# Antibody side chains at the surface of a phage tail assembly protein

An arginine stands out from a loop of the target, a phage tail assembly protein from Pseudomonadota, beside a largely helical surface of mixed polar and hydrophobic character. The binder is an antibody Fv, numbered sequentially along each chain. Every structure and binding outcome described here is computed, and none is measured.

Target sequence: MSMTAKNDLKPKTDKPSVDLEVPLNTPSGVVNTITFRRGKAKDMMAAQRIESDPARRELVLMTMLAEEKLTPEDLEELDLADLAEVQAAFQSLFLRSTRQRDAVGSEGAAG

Starting Fv: VH: QVQLVQSGAEVKKPGASVKVSCKAFGYSFAGRQIHWVRQAPGQGLEWVGWINPLKGNTNYAQKFQGRVTMTRDTSISTAYMELSRLRSDDTAVYYCARLSAASQALGIWGQGTMVTVSS VL: DIQMTQSPSSVSASVGDRVTIACRASESLDAFLNWYQQRPGKAPQLLIYAADILESGVPSRFSGSGSGTDFTLTINSLQPEDFATYYCQQIVEYPVTFGGGTKLEIK

Backbone model:
Amino acid sequence: MSMTAKNDLKPKTDKPSVDLEVPLNTPSGVVNTITFRRGKAKDMMAAQRIESDPARRELVLMTMLAEEKLTPEDLEELDLADLAEVQAAFQSLFLRSTRQRDAVGSEGAAG
Amino acid sequence: QVQLVQSGAEVKKPGASVKVSCKAFGYSFAGRQIHWVRQAPGQGLEWVGWINPLKGNTNYAQKFQGRVTMTRDTSISTAYMELSRLRSDDTAVYYCARLSAASQALGIWGQGTMVTVSS
Amino acid sequence: DIQMTQSPSSVSASVGDRVTIACRASESLDAFLNWYQQRPGKAPQLLIYAADILESGVPSRFSGSGSGTDFTLTINSLQPEDFATYYCQQIVEYPVTFGGGTKLEIK
Repeated sequence: MSMTAKNDLKPKTDKPSVDLEVPLNTPSGVVNTITFRRGKAKDMMAAQRIESDPARRELVLMTMLAEEKLTPEDLEELDLADLAEVQAAFQSLFLRSTRQRDAVGSEGAAG
Repeated sequence: QVQLVQSGAEVKKPGASVKVSCKAFGYSFAGRQIHWVRQAPGQGLEWVGWINPLKGNTNYAQKFQGRVTMTRDTSISTAYMELSRLRSDDTAVYYCARLSAASQALGIWGQGTMVTVSS
Repeated sequence: DIQMTQSPSSVSASVGDRVTIACRASESLDAFLNWYQQRPGKAPQLLIYAADILESGVPSRFSGSGSGTDFTLTINSLQPEDFATYYCQQIVEYPVTFGGGTKLEIK
């Protein structure tokens, strides 16, 4: 089985989503999936106006682009493996044209 | 405050390998890419690739494919870039930089590591 | 690959001058173009992202504009600390690419 076959294309979507291994308990209910809409430059401007701290601003922008009702504090409670998947899905919103290409890089040698 | 601190300067002969470290300090989320960018003396910036520190997956510029290996040790928050079969035109300052998700730009840079390759 | 072309490659200017630096991408970036400042002997620092959004702590004399393939960086009323090299960059498609740089020198 080649690496190419192992890295099969996911169904193409303009709304990447992550099914959480560890659901989030939020005041609005239990969140099992985080789904992102496509971002625009104006979303970045709005996040900058809301939050001056760059680390907090990332969380704010994620909550703005998430379809589920989340706060920055909810995102801080993510399981670490889920956080990695959420961050990857979030970053994919800003890549164009090669919907499957950025994810594949080589399998990294674990150190 | 997030900070990236790189290992010290290296002098190598052609054909050798070099491994540069990049240690992260402060708050950071797992899954943020660490990019490596080099700059030959008097020249512009050239992207080498990135590693995701949590998963260990990578993406390399084709020019370096087969000669570069990026790794990390999450227990000490350190990323590494190893470049093999060095040649004189690999002489450069090598920077690590972290992608900031809020800006989708390289918001935090290490101080750079000079690698000199000479016979 | 997306090629990034900067012009001019260098410019001489005086404190107080207004300087404009251009960056052209070979393919549309929409608005996702970044600018970096690199002072001599130092690492690059993010200046502007998404074409026109100033990074925290960047003075308001810096501004960016453009979309698609044509972008500009403008520095109003140059200060001594602004004499540096400026790079544009895209990260919307791999490989990540930078412009060739514009060196801003004191006249």

Initially, this arginine, Arg96, forms salt bridges with VL Glu27 and VL Glu93, while VH reaches the target's Glu58, Glu85 and Gln91. Binder residues are marked VH or VL, and unmarked residues belong to the target. Each mutant is built on and compared with the reference, the best design so far.

## VH CDR-H1 and CDR-H2

VH Q33F replaces a CDR-H1 glutamine that hydrogen-bonds to Gln91. The mutant has higher predicted affinity than the starting design and becomes the reference. The phenylalanine rests against Ala88 and Gln91, and its backbone hydrogen-bonds to the latter. Added packing probably helps, although the pose also shifts and rearranges the VL contacts.

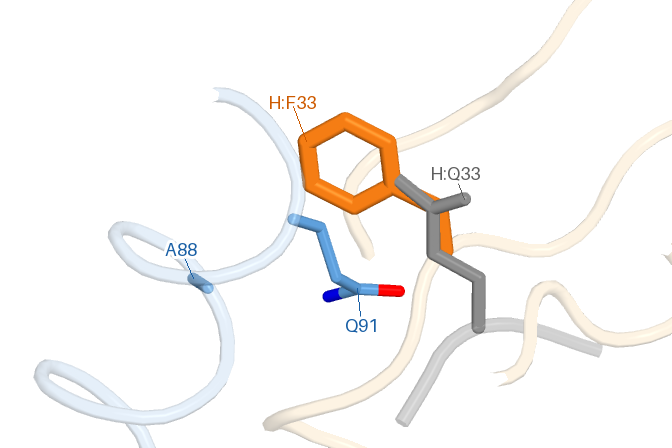
VH Q33F beside Ala88 and Gln91, with the old side chain gray, the new one orange and target residues blue. Here and below, any dashes link polar atoms that lie close in one sampled model; a bond that most other predictions lack is treated as absent in the text.

VH G31T/N52W alters a glycine whose backbone bonds to Ala88 and Gln91, and a CDR-H2 asparagine that grazes Ala88. It yields a binder predicted to grip far less firmly. No reliable pose emerges; crowding is plausible, but neither substitution can be singled out.

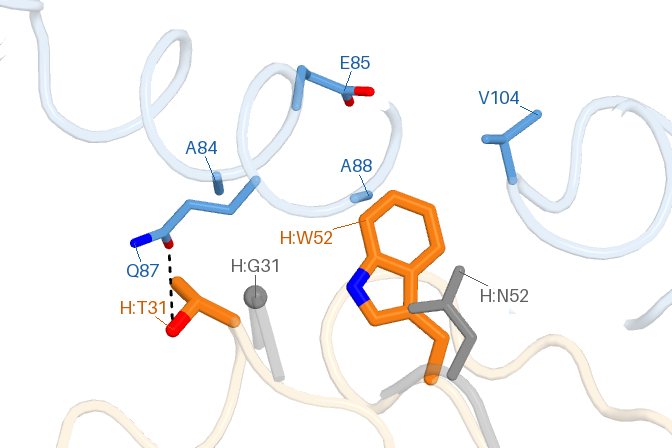
VH G31T/N52W with target Ala84, Glu85, Gln87, Ala88 and Val104.

VH S28L replaces a CDR-H1 serine that only brushes Gln87. In silico, it looks like a large upgrade, and it is carried forward. The leucine lies against Leu83 and Ala84, suggesting a gain from covering this hydrophobic patch. Elsewhere, VH Phe33 reaches Val104 and VL Ile53 regains Met44.

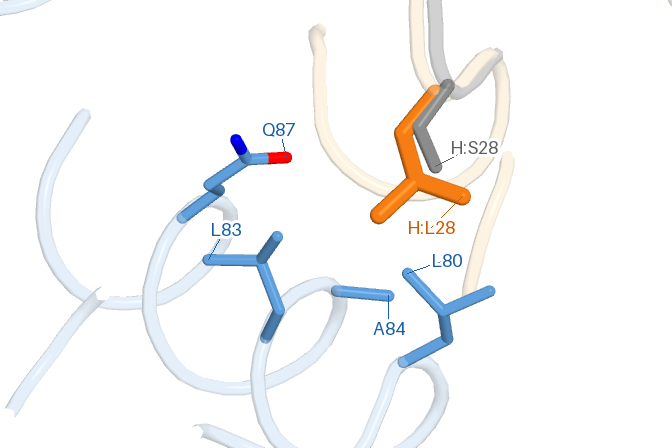
VH S28L with target Leu80, Leu83, Ala84 and Gln87.

## CDR-H3 and its neighbours

VH Q104F replaces a glutamine that contacts Met44 and Phe94 and hydrogen-bonds to the Gln91 backbone. This mutant is predicted to bind about as well as the reference and is not retained. The ring keeps both hydrophobic partners, perhaps compensating for the lost hydrogen bond.

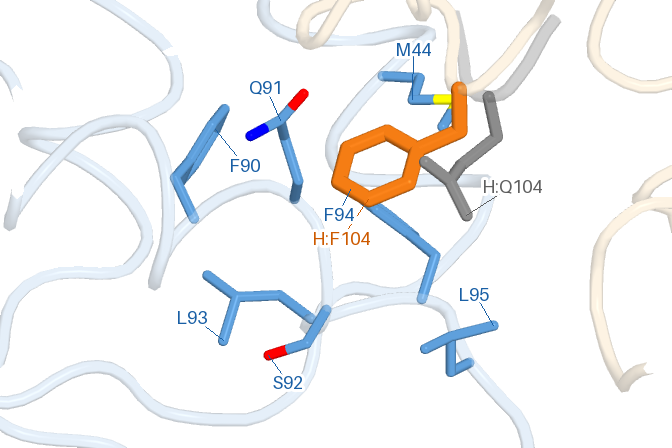
VH Q104F with target Met44 and residues Phe90 to Leu95.

VH S103K lengthens a residue in marginal contact with Met44. Predicted binding goes down sharply. The lysine still scarcely reaches Met44, while the pose shifts and VL Ile53 leaves Met44 and Met45. A long side chain may be hard to accommodate here.

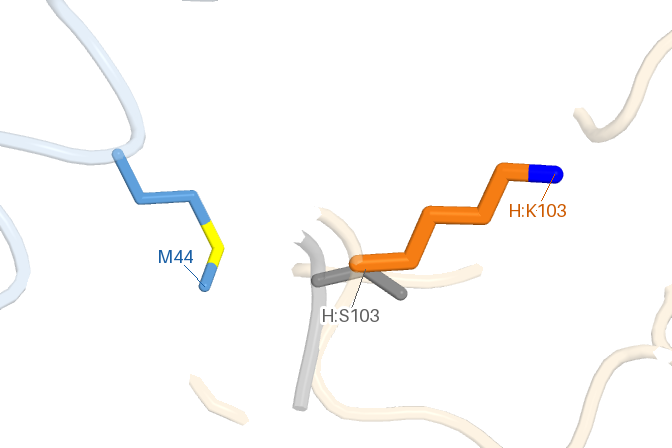
VH S103K with target Met44.

VH G31T/Q104F changes both the glycine bonded to Ala88 and Gln91 and the glutamine against Met44 and Phe94. The pair puts modelled binding far below the reference. The threonine engages Ala84 and Gln87 and the phenylalanine adds Phe90, but the backbone bond to Ala88 disappears and VH Leu28 leaves its patch. Because VH Q104F alone is neutral, the threonine is the likelier cause.

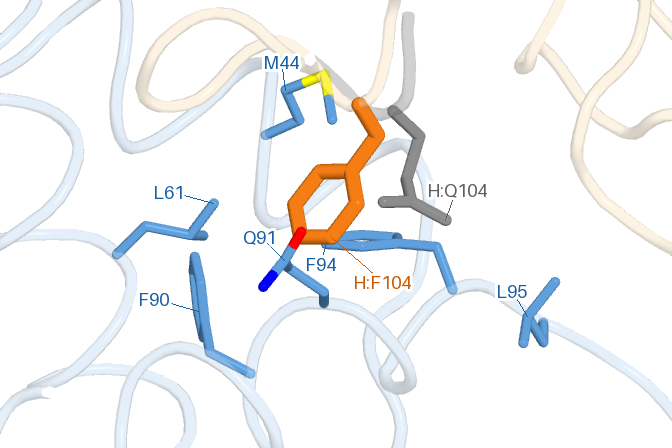
VH Q104F in the double mutant, with target Met44, Phe90, Gln91 and Phe94.

## The CDR1 loops and surrounding contacts

VH G31W/VL V92W places tryptophans at positions that bond backbone to backbone with Ala88 and Arg96, respectively. Computed affinity is far lower, and the complex has no dependable pose. Either large ring might obstruct the close approach that backbone pairing requires.

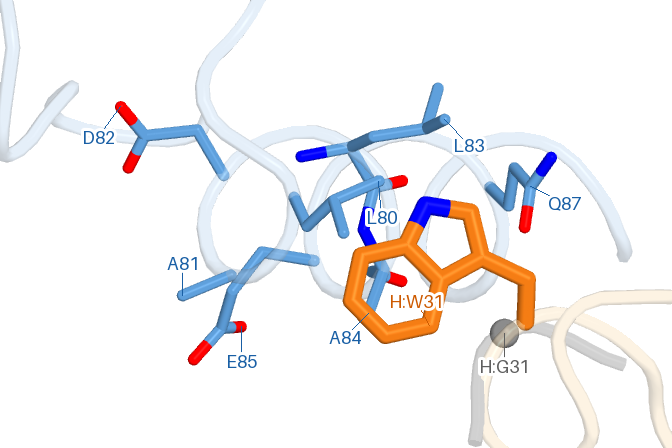
VH G31W, laid onto the earlier design's pose, with target Leu80 to Glu85 and Gln87.

VH R32Y/N57D replaces the arginine salt-bridged to Glu58 and a CDR-H2 asparagine that skims Gly105 to Gly108. The resulting binder is expected to hold the target far less firmly. It cannot be placed with confidence. Loss of the charge pair is a reasonable explanation, though an aspartate near Glu107 could also contribute.

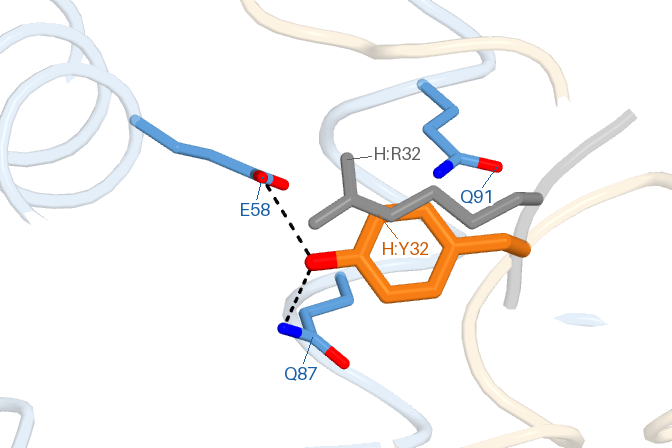
VH R32Y with target Glu58, Gln87 and Gln91.

VH L28K/VL F32S exchanges the leucine on Leu83 and Ala84, and a CDR-L1 phenylalanine against Lys40, Ala41, Met44 and Phe94. Computationally, this looks like a severe downgrade, with no trustworthy pose. Both substitutions remove hydrophobic packing groups, so either may be responsible.

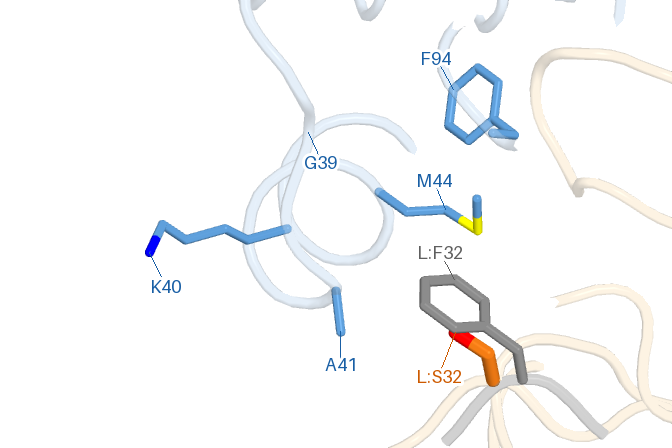
VL F32S with target Gly39, Lys40, Ala41, Met44 and Phe94.

VL L29F enlarges a CDR-L1 leucine at the fringe of Arg96. The mutant is predicted to bind about equally well, and the reference stands. The ring remains peripheral, which probably explains the indifference. VL Asp30 gains a bond to the Ala41 backbone, while VH Phe33 loses Val104.

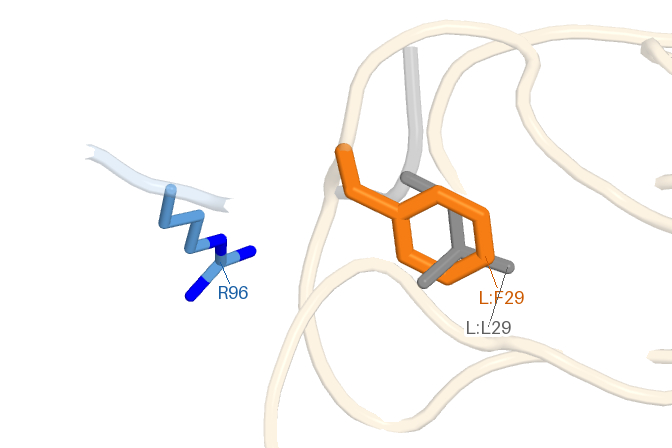
VL L29F with target Arg96.

VH L28E puts a carboxylate in place of the leucine covering Leu83 and Ala84. Predicted binding falls steeply. The glutamate abandons both partners and merely brushes Gln87, as the original serine does, supporting the inference that this position benefits from nonpolar packing.

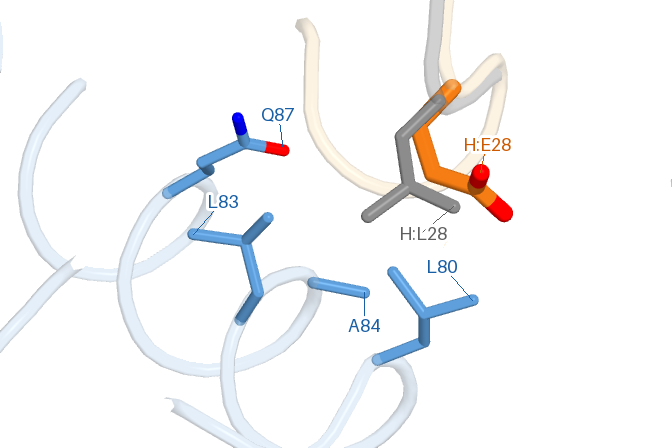
VH L28E with target Leu80, Leu83, Ala84 and Gln87.

## The CDR2 loops and accompanying positions

VL A31R/I53H changes a CDR-L1 alanine lightly touching Ala41 and a CDR-L2 isoleucine lying on Met44, Met45 and Gln48. Together they leave computed binding far below the reference. The arginine settles against Ala41, but the histidine loses Met44. Poorer coverage of the methionines may matter, although the substitutions are not tested separately.

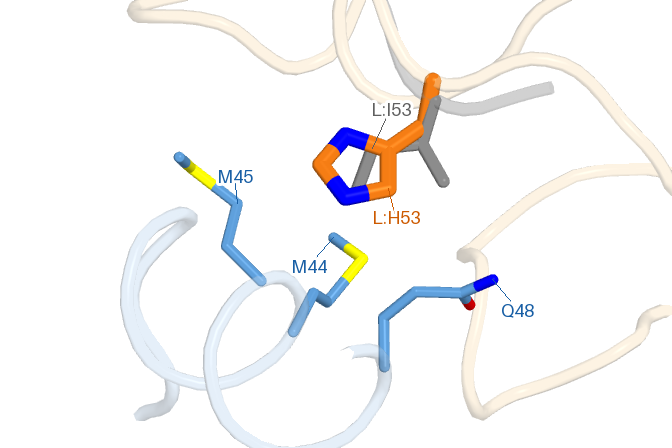
VL I53H with target Met44, Met45 and Gln48.

VH L54K/S103Y replaces a CDR-H2 leucine on Ala84 and Glu85, and the CDR-H3 serine near Met44. Predicted affinity is much lower. The lysine makes only glancing contacts. The tyrosine bonds to Glu58 and meets Phe90 and Phe94, but VH Ala101 loses Phe90 and VH Ala102 loses Glu58. Either the missing leucine or the disturbed CDR-H3 could account for the decline.

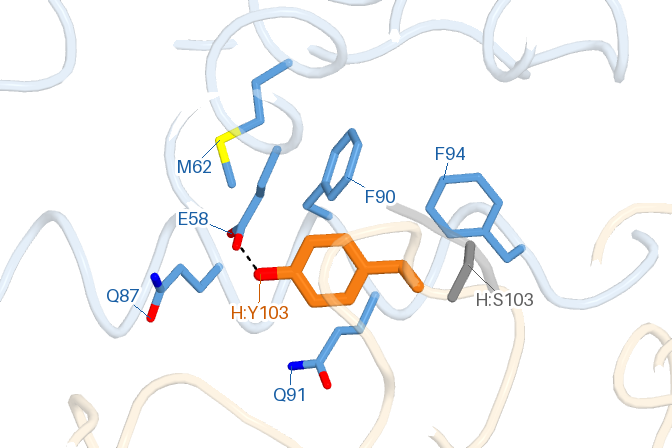
VH S103Y, with the old binder laid onto the new pose, near target Glu58, Phe90 and Phe94.

## Around Glu58 and Arg96

VH A102R replaces a small CDR-H3 residue resting on Glu58. It yields a binder modelled to grip far more loosely. Without a credible pose, contacts cannot explain the result, but arginine may be too bulky to exploit the nearby negative charge.

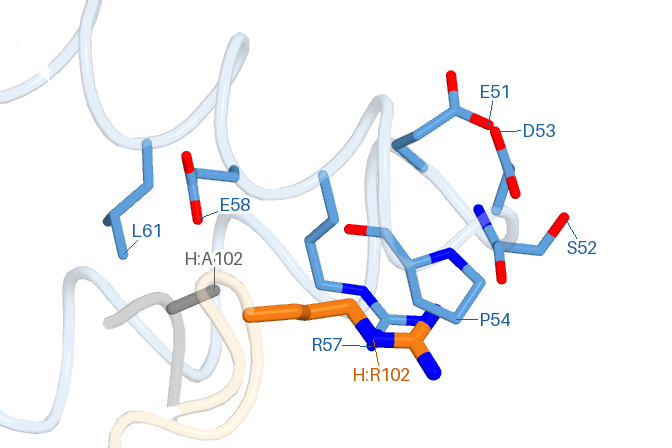
VH A102R, laid onto the earlier design's pose, with target Pro54, Arg57, Glu58 and Leu61.

VH R32S shortens the CDR-H1 arginine paired with Glu58. In silico, it appears to be a major downgrade, and the pose is unresolved. Serine, like the earlier tyrosine, cannot supply a positive charge, and this isolated substitution points more directly to the importance of the salt bridge.

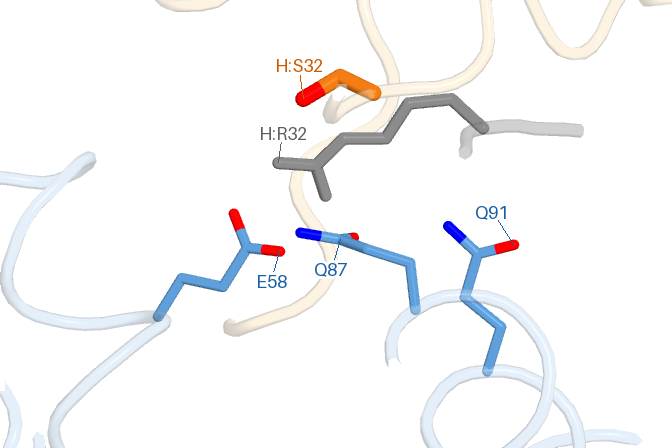
VH R32S with target Glu58, Gln87 and Gln91.

VH A101L/VL S28E changes a CDR-H3 alanine against Phe90 and a CDR-L1 serine whose backbone bonds to Arg96. The mutant is predicted to bind better and becomes the reference. The leucine spans Glu58, Gln87, Phe90 and Gln91, while the glutamate preserves the backbone bond without forming a salt bridge. Fuller packing and extra negative charge near Arg96 are both plausible contributors, and their effects cannot be separated.

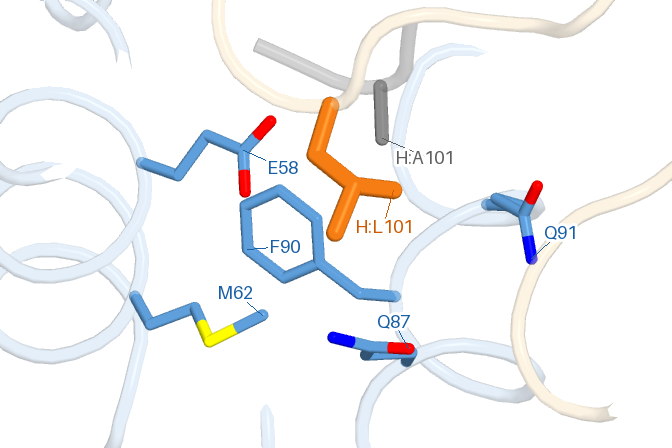
VH A101L with target Glu58, Met62, Gln87, Phe90 and Gln91.

## The assembled interface

The best design of the series carries VH S28L/Q33F/A101L and VL S28E. Its modelled interface is confident, and its predicted binding is far better than that of the starting Fv.

Final Fv: VH: QVQLVQSGAEVKKPGASVKVSCKAFGYLFAGRFIHWVRQAPGQGLEWVGWINPLKGNTNYAQKFQGRVTMTRDTSISTAYMELSRLRSDDTAVYYCARLSLASQALGIWGQGTMVTVSS VL: DIQMTQSPSSVSASVGDRVTIACRASEELDAFLNWYQQRPGKAPQLLIYAADILESGVPSRFSGSGSGTDFTLTINSLQPEDFATYYCQQIVEYPVTFGGGTKLEIK

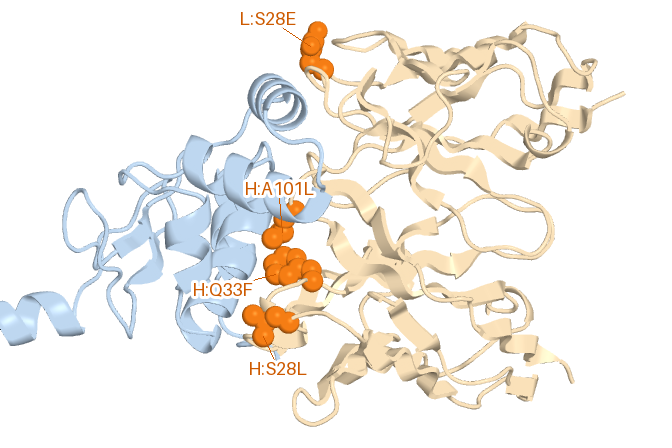
The final complex, with the target pale blue, the binder pale orange and side chains that differ from the start as orange spheres.

The predictions favor hydrophobic packing arranged around retained polar anchors. In CDR-H1, this means VH Leu28 over Leu83 and Ala84, an aromatic VH Phe33 against Gln91, and VH Arg32 paired with Glu58. VH Leu101 and VL Glu28 are favored as a pair. VL Phe32 and VL Ile53 cover the Met44 surface and VH Leu54 covers Ala84, although the case for keeping these nonpolar rests on double mutants. The acidic VL Glu27 and VL Glu93 hold Arg96 in the model but remain untested.

The predictions disfavor charge at VH position 28, removal of VH Arg32, and the larger side chains tried at VH Gly31, VH Ala102 and VH Ser103. Aromatic rings at VH position 104 and VL position 29 bring no clear gain. Added bulk appears most useful where it covers available target surface while leaving neighbouring contacts in place.